Helical minibinder variants against a Chloroflexota YlbF family regulator

The starting design was a helical minibinder of 67 residues, rich in glutamate, with hydrophobic side chains spaced along its first and last helices. It had no reliably predicted position on its target, a YlbF family regulator from Chloroflexota, so none of its contacts could be trusted. All structures and binding effects described here were computed, and none was measured.

Target sequence: METILSPTMQEATNVFISNLLASEAFIRYHQSQTLLDHDSKAQALLNQLSQAQTDLRKKQAESSLSKDEIDSLRALQTQARENDVIQGYADAQQDVIKFLREINEEINQLLGIDFASFTKHSGCC

Starting binder sequence: MSEKIIESLKEARQIAIEAYEEYLEREEEKAKKGIESPEERRIRNEAEEFRDNILSIVGELLEELAS

Predicted complex (target, then binder):
Amino acid sequence: METILSPTMQEATNVFISNLLASEAFIRYHQSQTLLDHDSKAQALLNQLSQAQTDLRKKQAESSLSKDEIDSLRALQTQARENDVIQGYADAQQDVIKFLREINEEINQLLGIDFASFTKHSGCC
Amino acid sequence: MSEKIIESLKEARQIAIEAYEEYLEREEEKAKKGIESPEERRIRNEAEEFRDNILSIVGELLEELAS
């Protein structure tokens, strides 16, 4: 976005971004990403699972899915669920998403009402 | 919820309010007309752009994480 803000509003934006990225949720998420990025076994398992899920969706549409393929997918899912690095990443990701949704609600509550009261014109939406 | 982020939002809101009040003090005679001046429009536009910017940042992060 090519928006020109006053220096004071640009500083407020920078402070918001800095505080957001320094939050506990984002720190834990980045730490879990680092652990995942350095774990080749976890990476291989995620790639295998992703490929198996894609293959299953194709074969369901073609009515050609076998019991052995379903069992293989379930085994991969179980291995991923039992992998601490994968589960730590999934948990941290869910926490960041929840955190961001809460922040989005706060932005709408704090800035929507007060900013609308600045002007004589009621803004749509 | 992080208190630091809430305080950042309140500070940004206060900055926008102070800028608008300062503008009104300089334009007392024009405010009698009851028509939105170009400066009042600029302040309103700047506040909306700030809100849209931080909503866009949060939205982009959510899209990337939820994909």

Each variant was built on the best design so far, called the reference, and compared with it. Swaps always refer to the binder, and target residues are identified as such.

The first variant, R13L+V58A, replaced an arginine in the first helix with leucine and shortened a valine in the last helix. Neither original residue had a known partner. The pair ranked worse, and the binder's position remained uncertain. One swap removed a charge and the other removed hydrophobic surface, but their effects could not be separated.

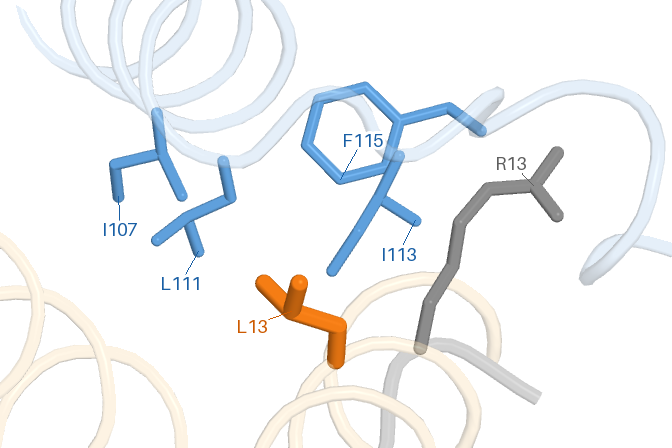
R13L, with the old binder laid onto the new pose near target I107, L111, I113 and F115; old side chains are gray, new ones orange and target residues blue. Dashes in these pictures mark polar contacts in a single prediction; the text counts only contacts that most of the models share.

R13H changed the same arginine alone, to a shorter and mostly uncharged ring. Predicted affinity decreased, again without a dependable pose. Arginine offers a long aliphatic stem and a tip that donates hydrogen bonds, a combination neither histidine nor leucine reproduces, though no contacts were available to support that explanation.

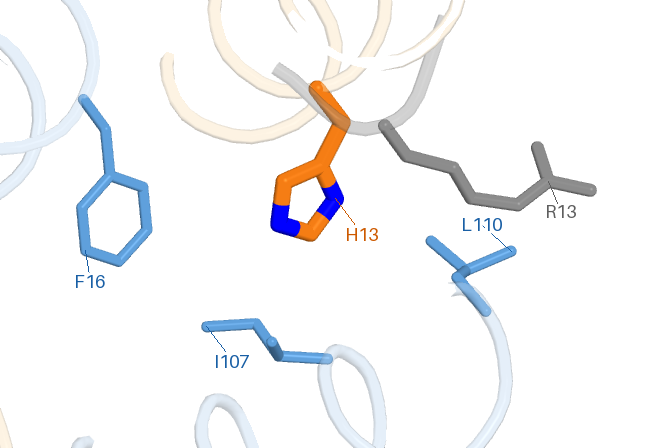
R13H near target F16, I107 and L110, with the old binder laid onto the new pose.

R51G removed the side chain of an arginine in the last helix, whose partners were also unknown. The swap was expected to hurt, and the binder still found no settled position. Glycine makes a helix more flexible, so the cost may have come from the binder's own fold as much as from any lost contact.

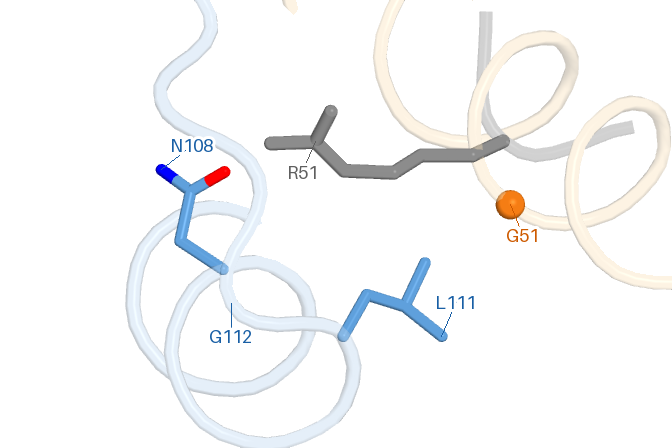
R51G beside target N108, L111 and G112.

Further along that helix, I57E put a negative charge in place of an isoleucine with no established contacts. It ranked worse and left the pose unresolved. If this position faced a nonpolar surface, glutamate would have had to shed water with little in return.

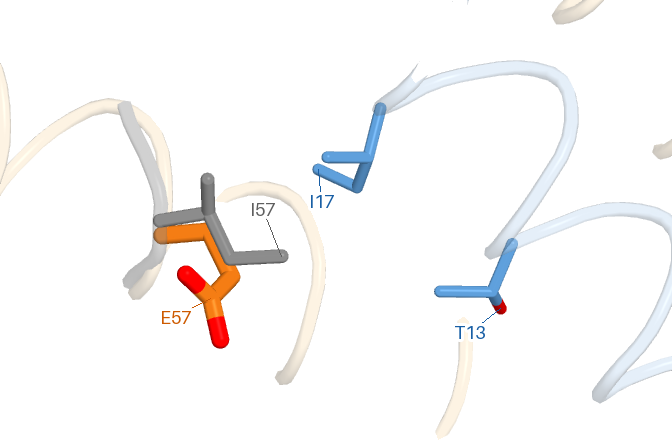
I57E with target T13 and I17.

I5A trimmed an isoleucine near the start of the first helix, whose role could not be read from the starting model. This was predicted to destabilize the complex, and no trustworthy arrangement emerged. Alanine suits a helix well, so the loss of hydrophobic bulk was a likelier cause than damage to the backbone.

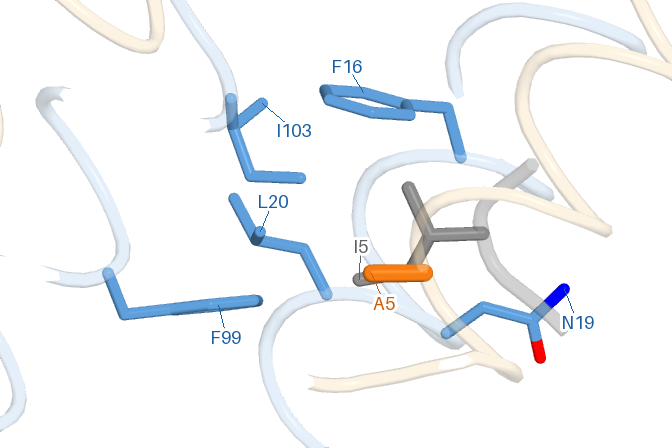
I5A among target F16, N19, L20, F99 and I103.

A47E introduced a longer, charged side chain at an alanine in the last helix, again with no known partner. Predicted affinity fell, and the placement stayed uncertain. Contacts could not explain the result, although adding another acid to a stretch that already held binder E46, E48 and E49 may have been unfavorable.

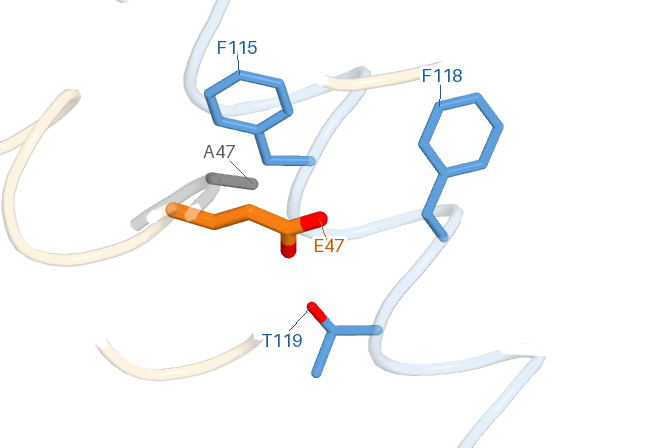
A47E near target F115, F118 and T119.

I5T returned to the isoleucine at position 5, keeping its branched shape while making it smaller and more polar. The variant ranked worse, with no convincing pose. Taken with the alanine result, this suggested a need for a sizeable hydrophobic side chain that branching alone could not meet.

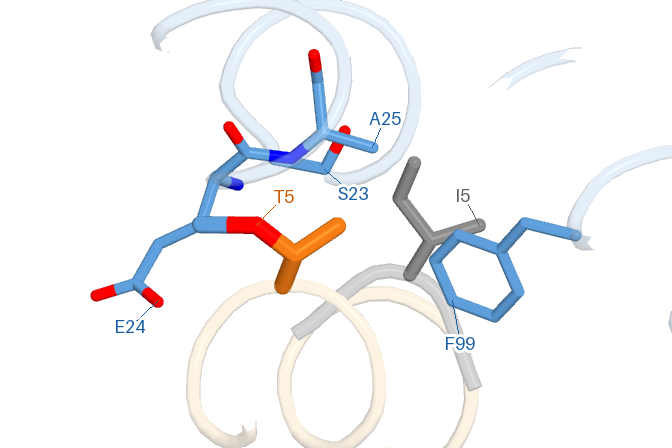
I5T near target S23, E24, A25 and F99, with the old binder laid onto the new pose.

I54L+L62I exchanged isoleucine and leucine at two positions in the last helix, neither with defined contacts until then. The pair was expected to help and became the reference. The binder now had a credible pose, in which L54 lay against target T13 and F16, and I62 against target L100 and R101.

These swaps preserved size and hydrophobicity while moving the branch point of each side chain, so a better match of shapes was the likely reason. Neither was tried alone, and neither could be given the credit. The pose also offered a tentative reading of earlier losses: binder I5 sat in a largely hydrophobic pocket, A47 met target F115, and R13 formed a hydrogen bond to the backbone of target L110.

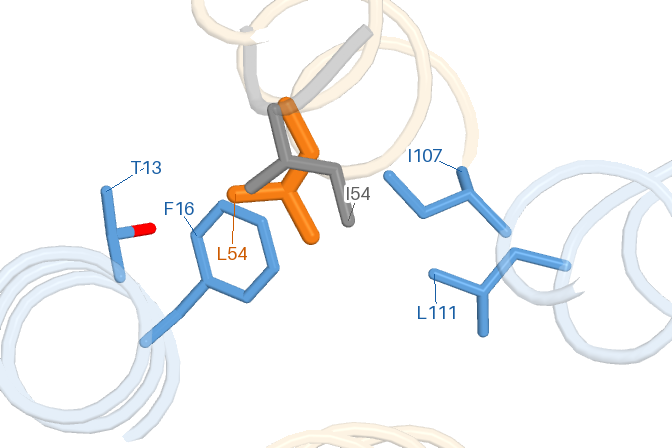
I54L among target T13, F16, I107 and L111.

On this reference, I5Q+I17H made two first-helix positions more polar. Binder I5 had nestled among target F16, N19, L20, F99 and I103, while I17 had rested on target F118. Predicted affinity decreased sharply, and the pose was no longer reliable. Both swaps probably weakened hydrophobic contacts. The result agreed with the other losses at position 5, but the share due to I17H was unknown.

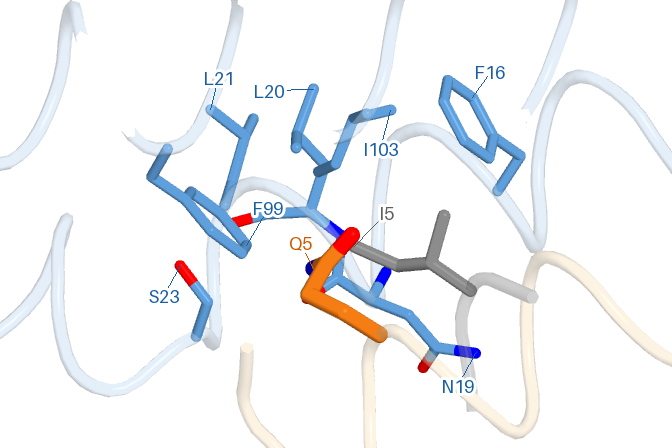
I5Q with target F16, N19, L20, F99 and I103 among the surrounding residues.

E40D shortened an acidic side chain in the last helix that had only grazed target T119. It ranked worse, and confidence in the pose was lost. So marginal a contact did not explain the outcome. Aspartate is a poorer helix former than glutamate, which may have mattered more.

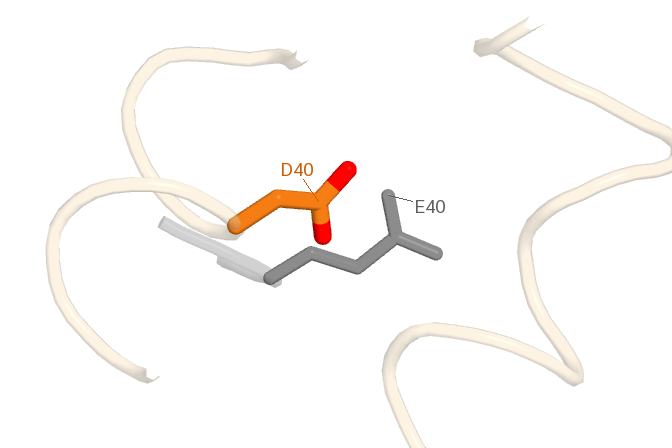
E40D, with no target residue close enough to be drawn.

A16I enlarged a first-helix alanine that had made only faint contact with target M9. The swap was predicted to destabilize the complex severely, and the binder could no longer be placed with confidence. Isoleucine branches at the carbon next to the backbone, and that bulk may have crowded the binder's own helices or the target surface.

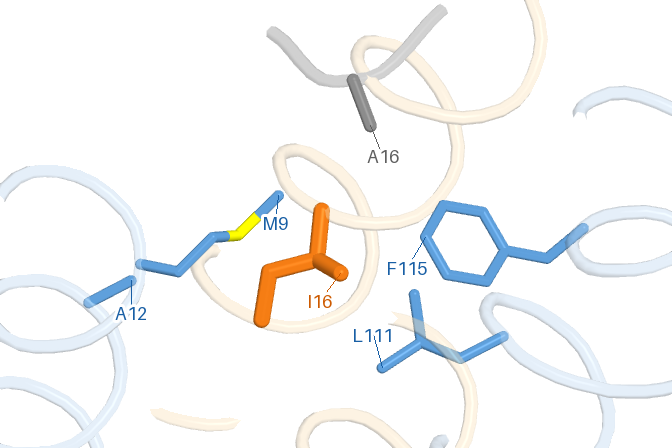
A16I near target M9, A12, L111 and F115, with the variant laid onto the earlier design's pose.

E48I+E49K removed two neighboring negative charges from the last helix. Binder E48 had no consistent contact with the target, and E49 had brushed target I4 and L5. The variant ranked about the same, and the reference was kept. Neither new side chain engaged the target steadily, and binder R13 lost its hydrogen bond to the backbone of target L110. The two positions seemed peripheral enough to tolerate very different chemistry, although opposing effects could have cancelled.

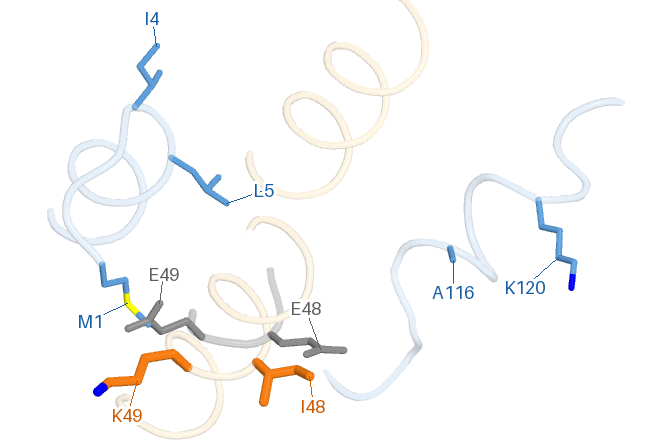
E48I+E49K with target M1, I4, L5, A116 and K120.

S8R placed a long, positive side chain where a first-helix serine had lightly met target V15 and N19. It was expected to hurt a great deal, and the pose became uncertain. The serine had probably occupied a narrow gap with too little room for arginine. A residue that contributes little contact can still be restricted in size.

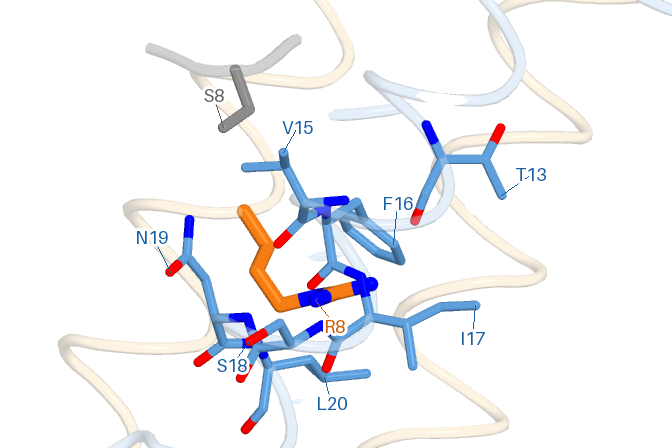
S8R near target V15, F16, S18 and N19, with the variant laid onto the earlier design's pose.

A47G took away the methyl group with which binder A47 had leaned on target F115. Predicted affinity decreased, and the model lost its defined placement. Glycine would both give up that contact and loosen the helix. Since glutamate had also fared worse here on the starting design, a small, nonpolar, helix-favoring residue appeared to suit the position.

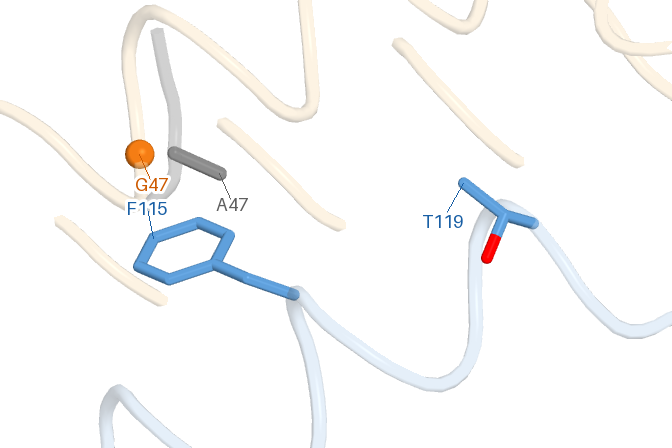
A47G beside target F115 and T119.

F50I+I62E altered two hydrophobic residues of the last helix. Binder F50 had spanned target L5, M9, A12, T13 and L111, and I62 had lain against target L100 and R101. The pair ranked far worse and had no dependable pose. Isoleucine probably could not fill the space of the ring. Glutamate at 62 might have paired with target R101, but would also have brought charge against target L100, and its separate effect remained unknown.

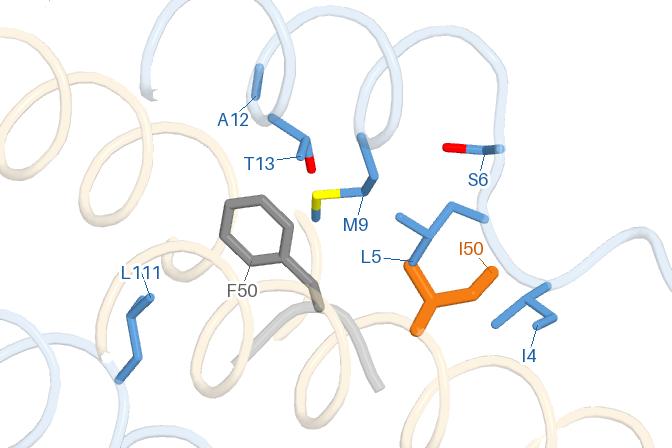
F50I among target L5, M9, A12, T13 and L111, with the variant laid onto the earlier design's pose.

F50V changed that phenylalanine alone, replacing the ring that bridged target M9 and L111 with a small branched group. Predicted affinity dropped steeply, and the pose again became unreliable. A change at position 50 was therefore sufficient for a large loss. Valine is still hydrophobic, so the likely requirement was the volume and broad face of the ring, perhaps along with its better tolerance of a helical backbone.

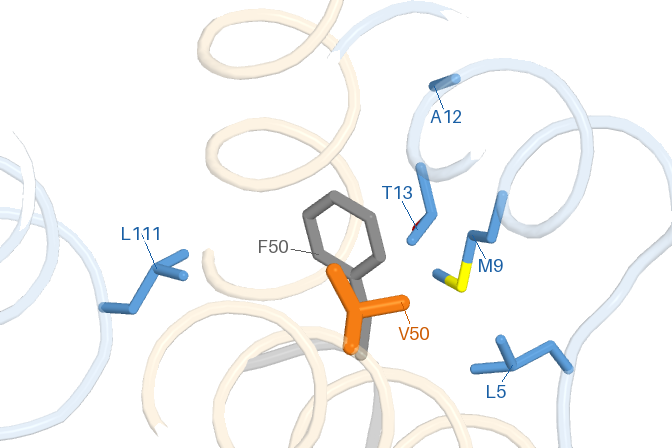
F50V with target L5, M9, A12, T13 and L111.

A16L put leucine at the first-helix alanine that had just reached target M9. It ranked far better and became the reference. L16 now fitted against both target M9 and I113. Elsewhere, binder L55 gained contact with target N108, while E46 lost some packing against target S6. Leucine has the same atoms as isoleucine but branches one carbon further out, which probably let it reach these hydrophobic partners without crowding near the backbone.

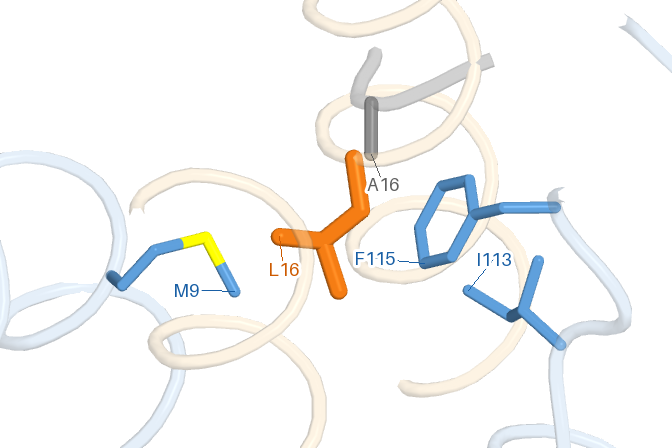
A16L beside target M9, I113 and F115.

N53E lengthened and charged an asparagine in the last helix that had only skimmed target L5. Predicted affinity was essentially unchanged, and the swap was not carried forward. E53 made glancing contacts with target L5 and T13. It probably remained exposed at the rim of the interface, where a charge cost little and gained little.

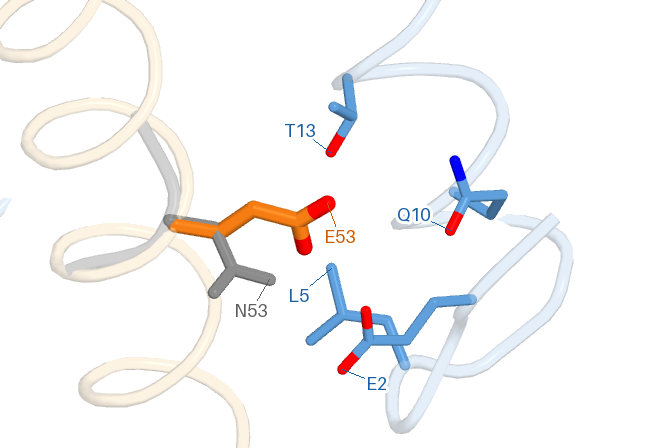
N53E near target E2, L5, Q10 and T13.

L16I+N53E combined that rim swap, at the asparagine near target L5, with isoleucine in place of the leucine that had engaged target M9 and I113. The pair was predicted to destabilize the complex greatly, and no secure pose remained. Because N53E alone had been neutral on the same reference, L16I was the likely cause. Isoleucine had now fared badly against both alanine and leucine at position 16, pointing to its branching more than its size.

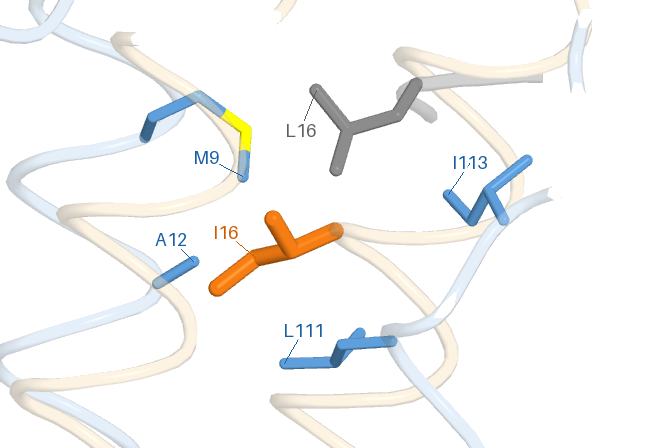
L16I near target M9, A12, L111 and I113, with the variant laid onto the earlier design's pose.

The best design overall carried A16L+I54L+L62I. It ranked far better than the start and had a confidently predicted interface.

Final binder sequence: MSEKIIESLKEARQILIEAYEEYLEREEEKAKKGIESPEERRIRNEAEEFRDNLLSIVGELIEELAS

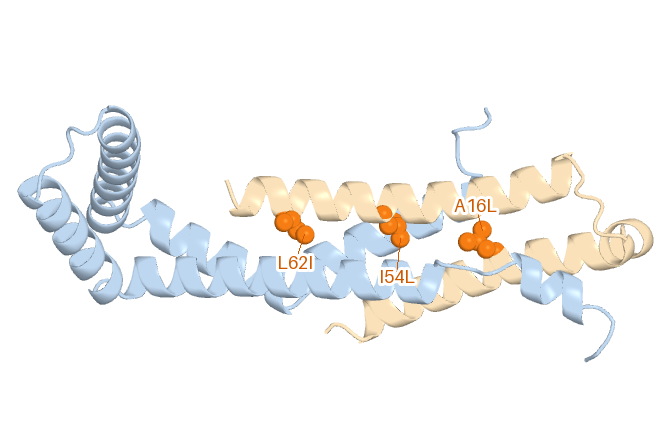
The whole final complex, with the target pale blue, the binder pale orange and the side chains that differ from the start as orange spheres.

For this target, the predictions favored two helices presenting closely fitted hydrophobic side chains. In the first helix, they favored isoleucine at 5 for the pocket around target F16, L20, F99 and I103, and leucine at 16 against target M9 and I113. Arginine at 13, which lay along target L110 and I113 in the final model, did better than its replacements on the starting design. In the last helix, they favored alanine at 47 against target F115, phenylalanine at 50 between target M9 and L111, and the pairing of L54, against target T13, F16 and I107, with I62, against target L100.

Other modelled contacts were less well tested. Binder I17, Y20 and L24 gathered around target F118, while L9 and V58 also met target F16, and L65 reached target Y29, V96 and I97. Binder I57 lay against target I17 and R51 against target L111, consistent with the early losses at those positions. Binder E46 supplied hydrogen bonds to target S6.

The predictions argued against smaller or polar residues at 5, arginine at 8, isoleucine at 16, and small branched residues at 50. They also disfavored glycine at 47 or 51, glutamate at 47 or 57, and aspartate at 40. Positions 48, 49 and 53 tolerated the changes tried without a predicted gain. The gains came from the size and shape of nonpolar side chains, where even the choice between leucine and isoleucine could greatly alter predicted affinity.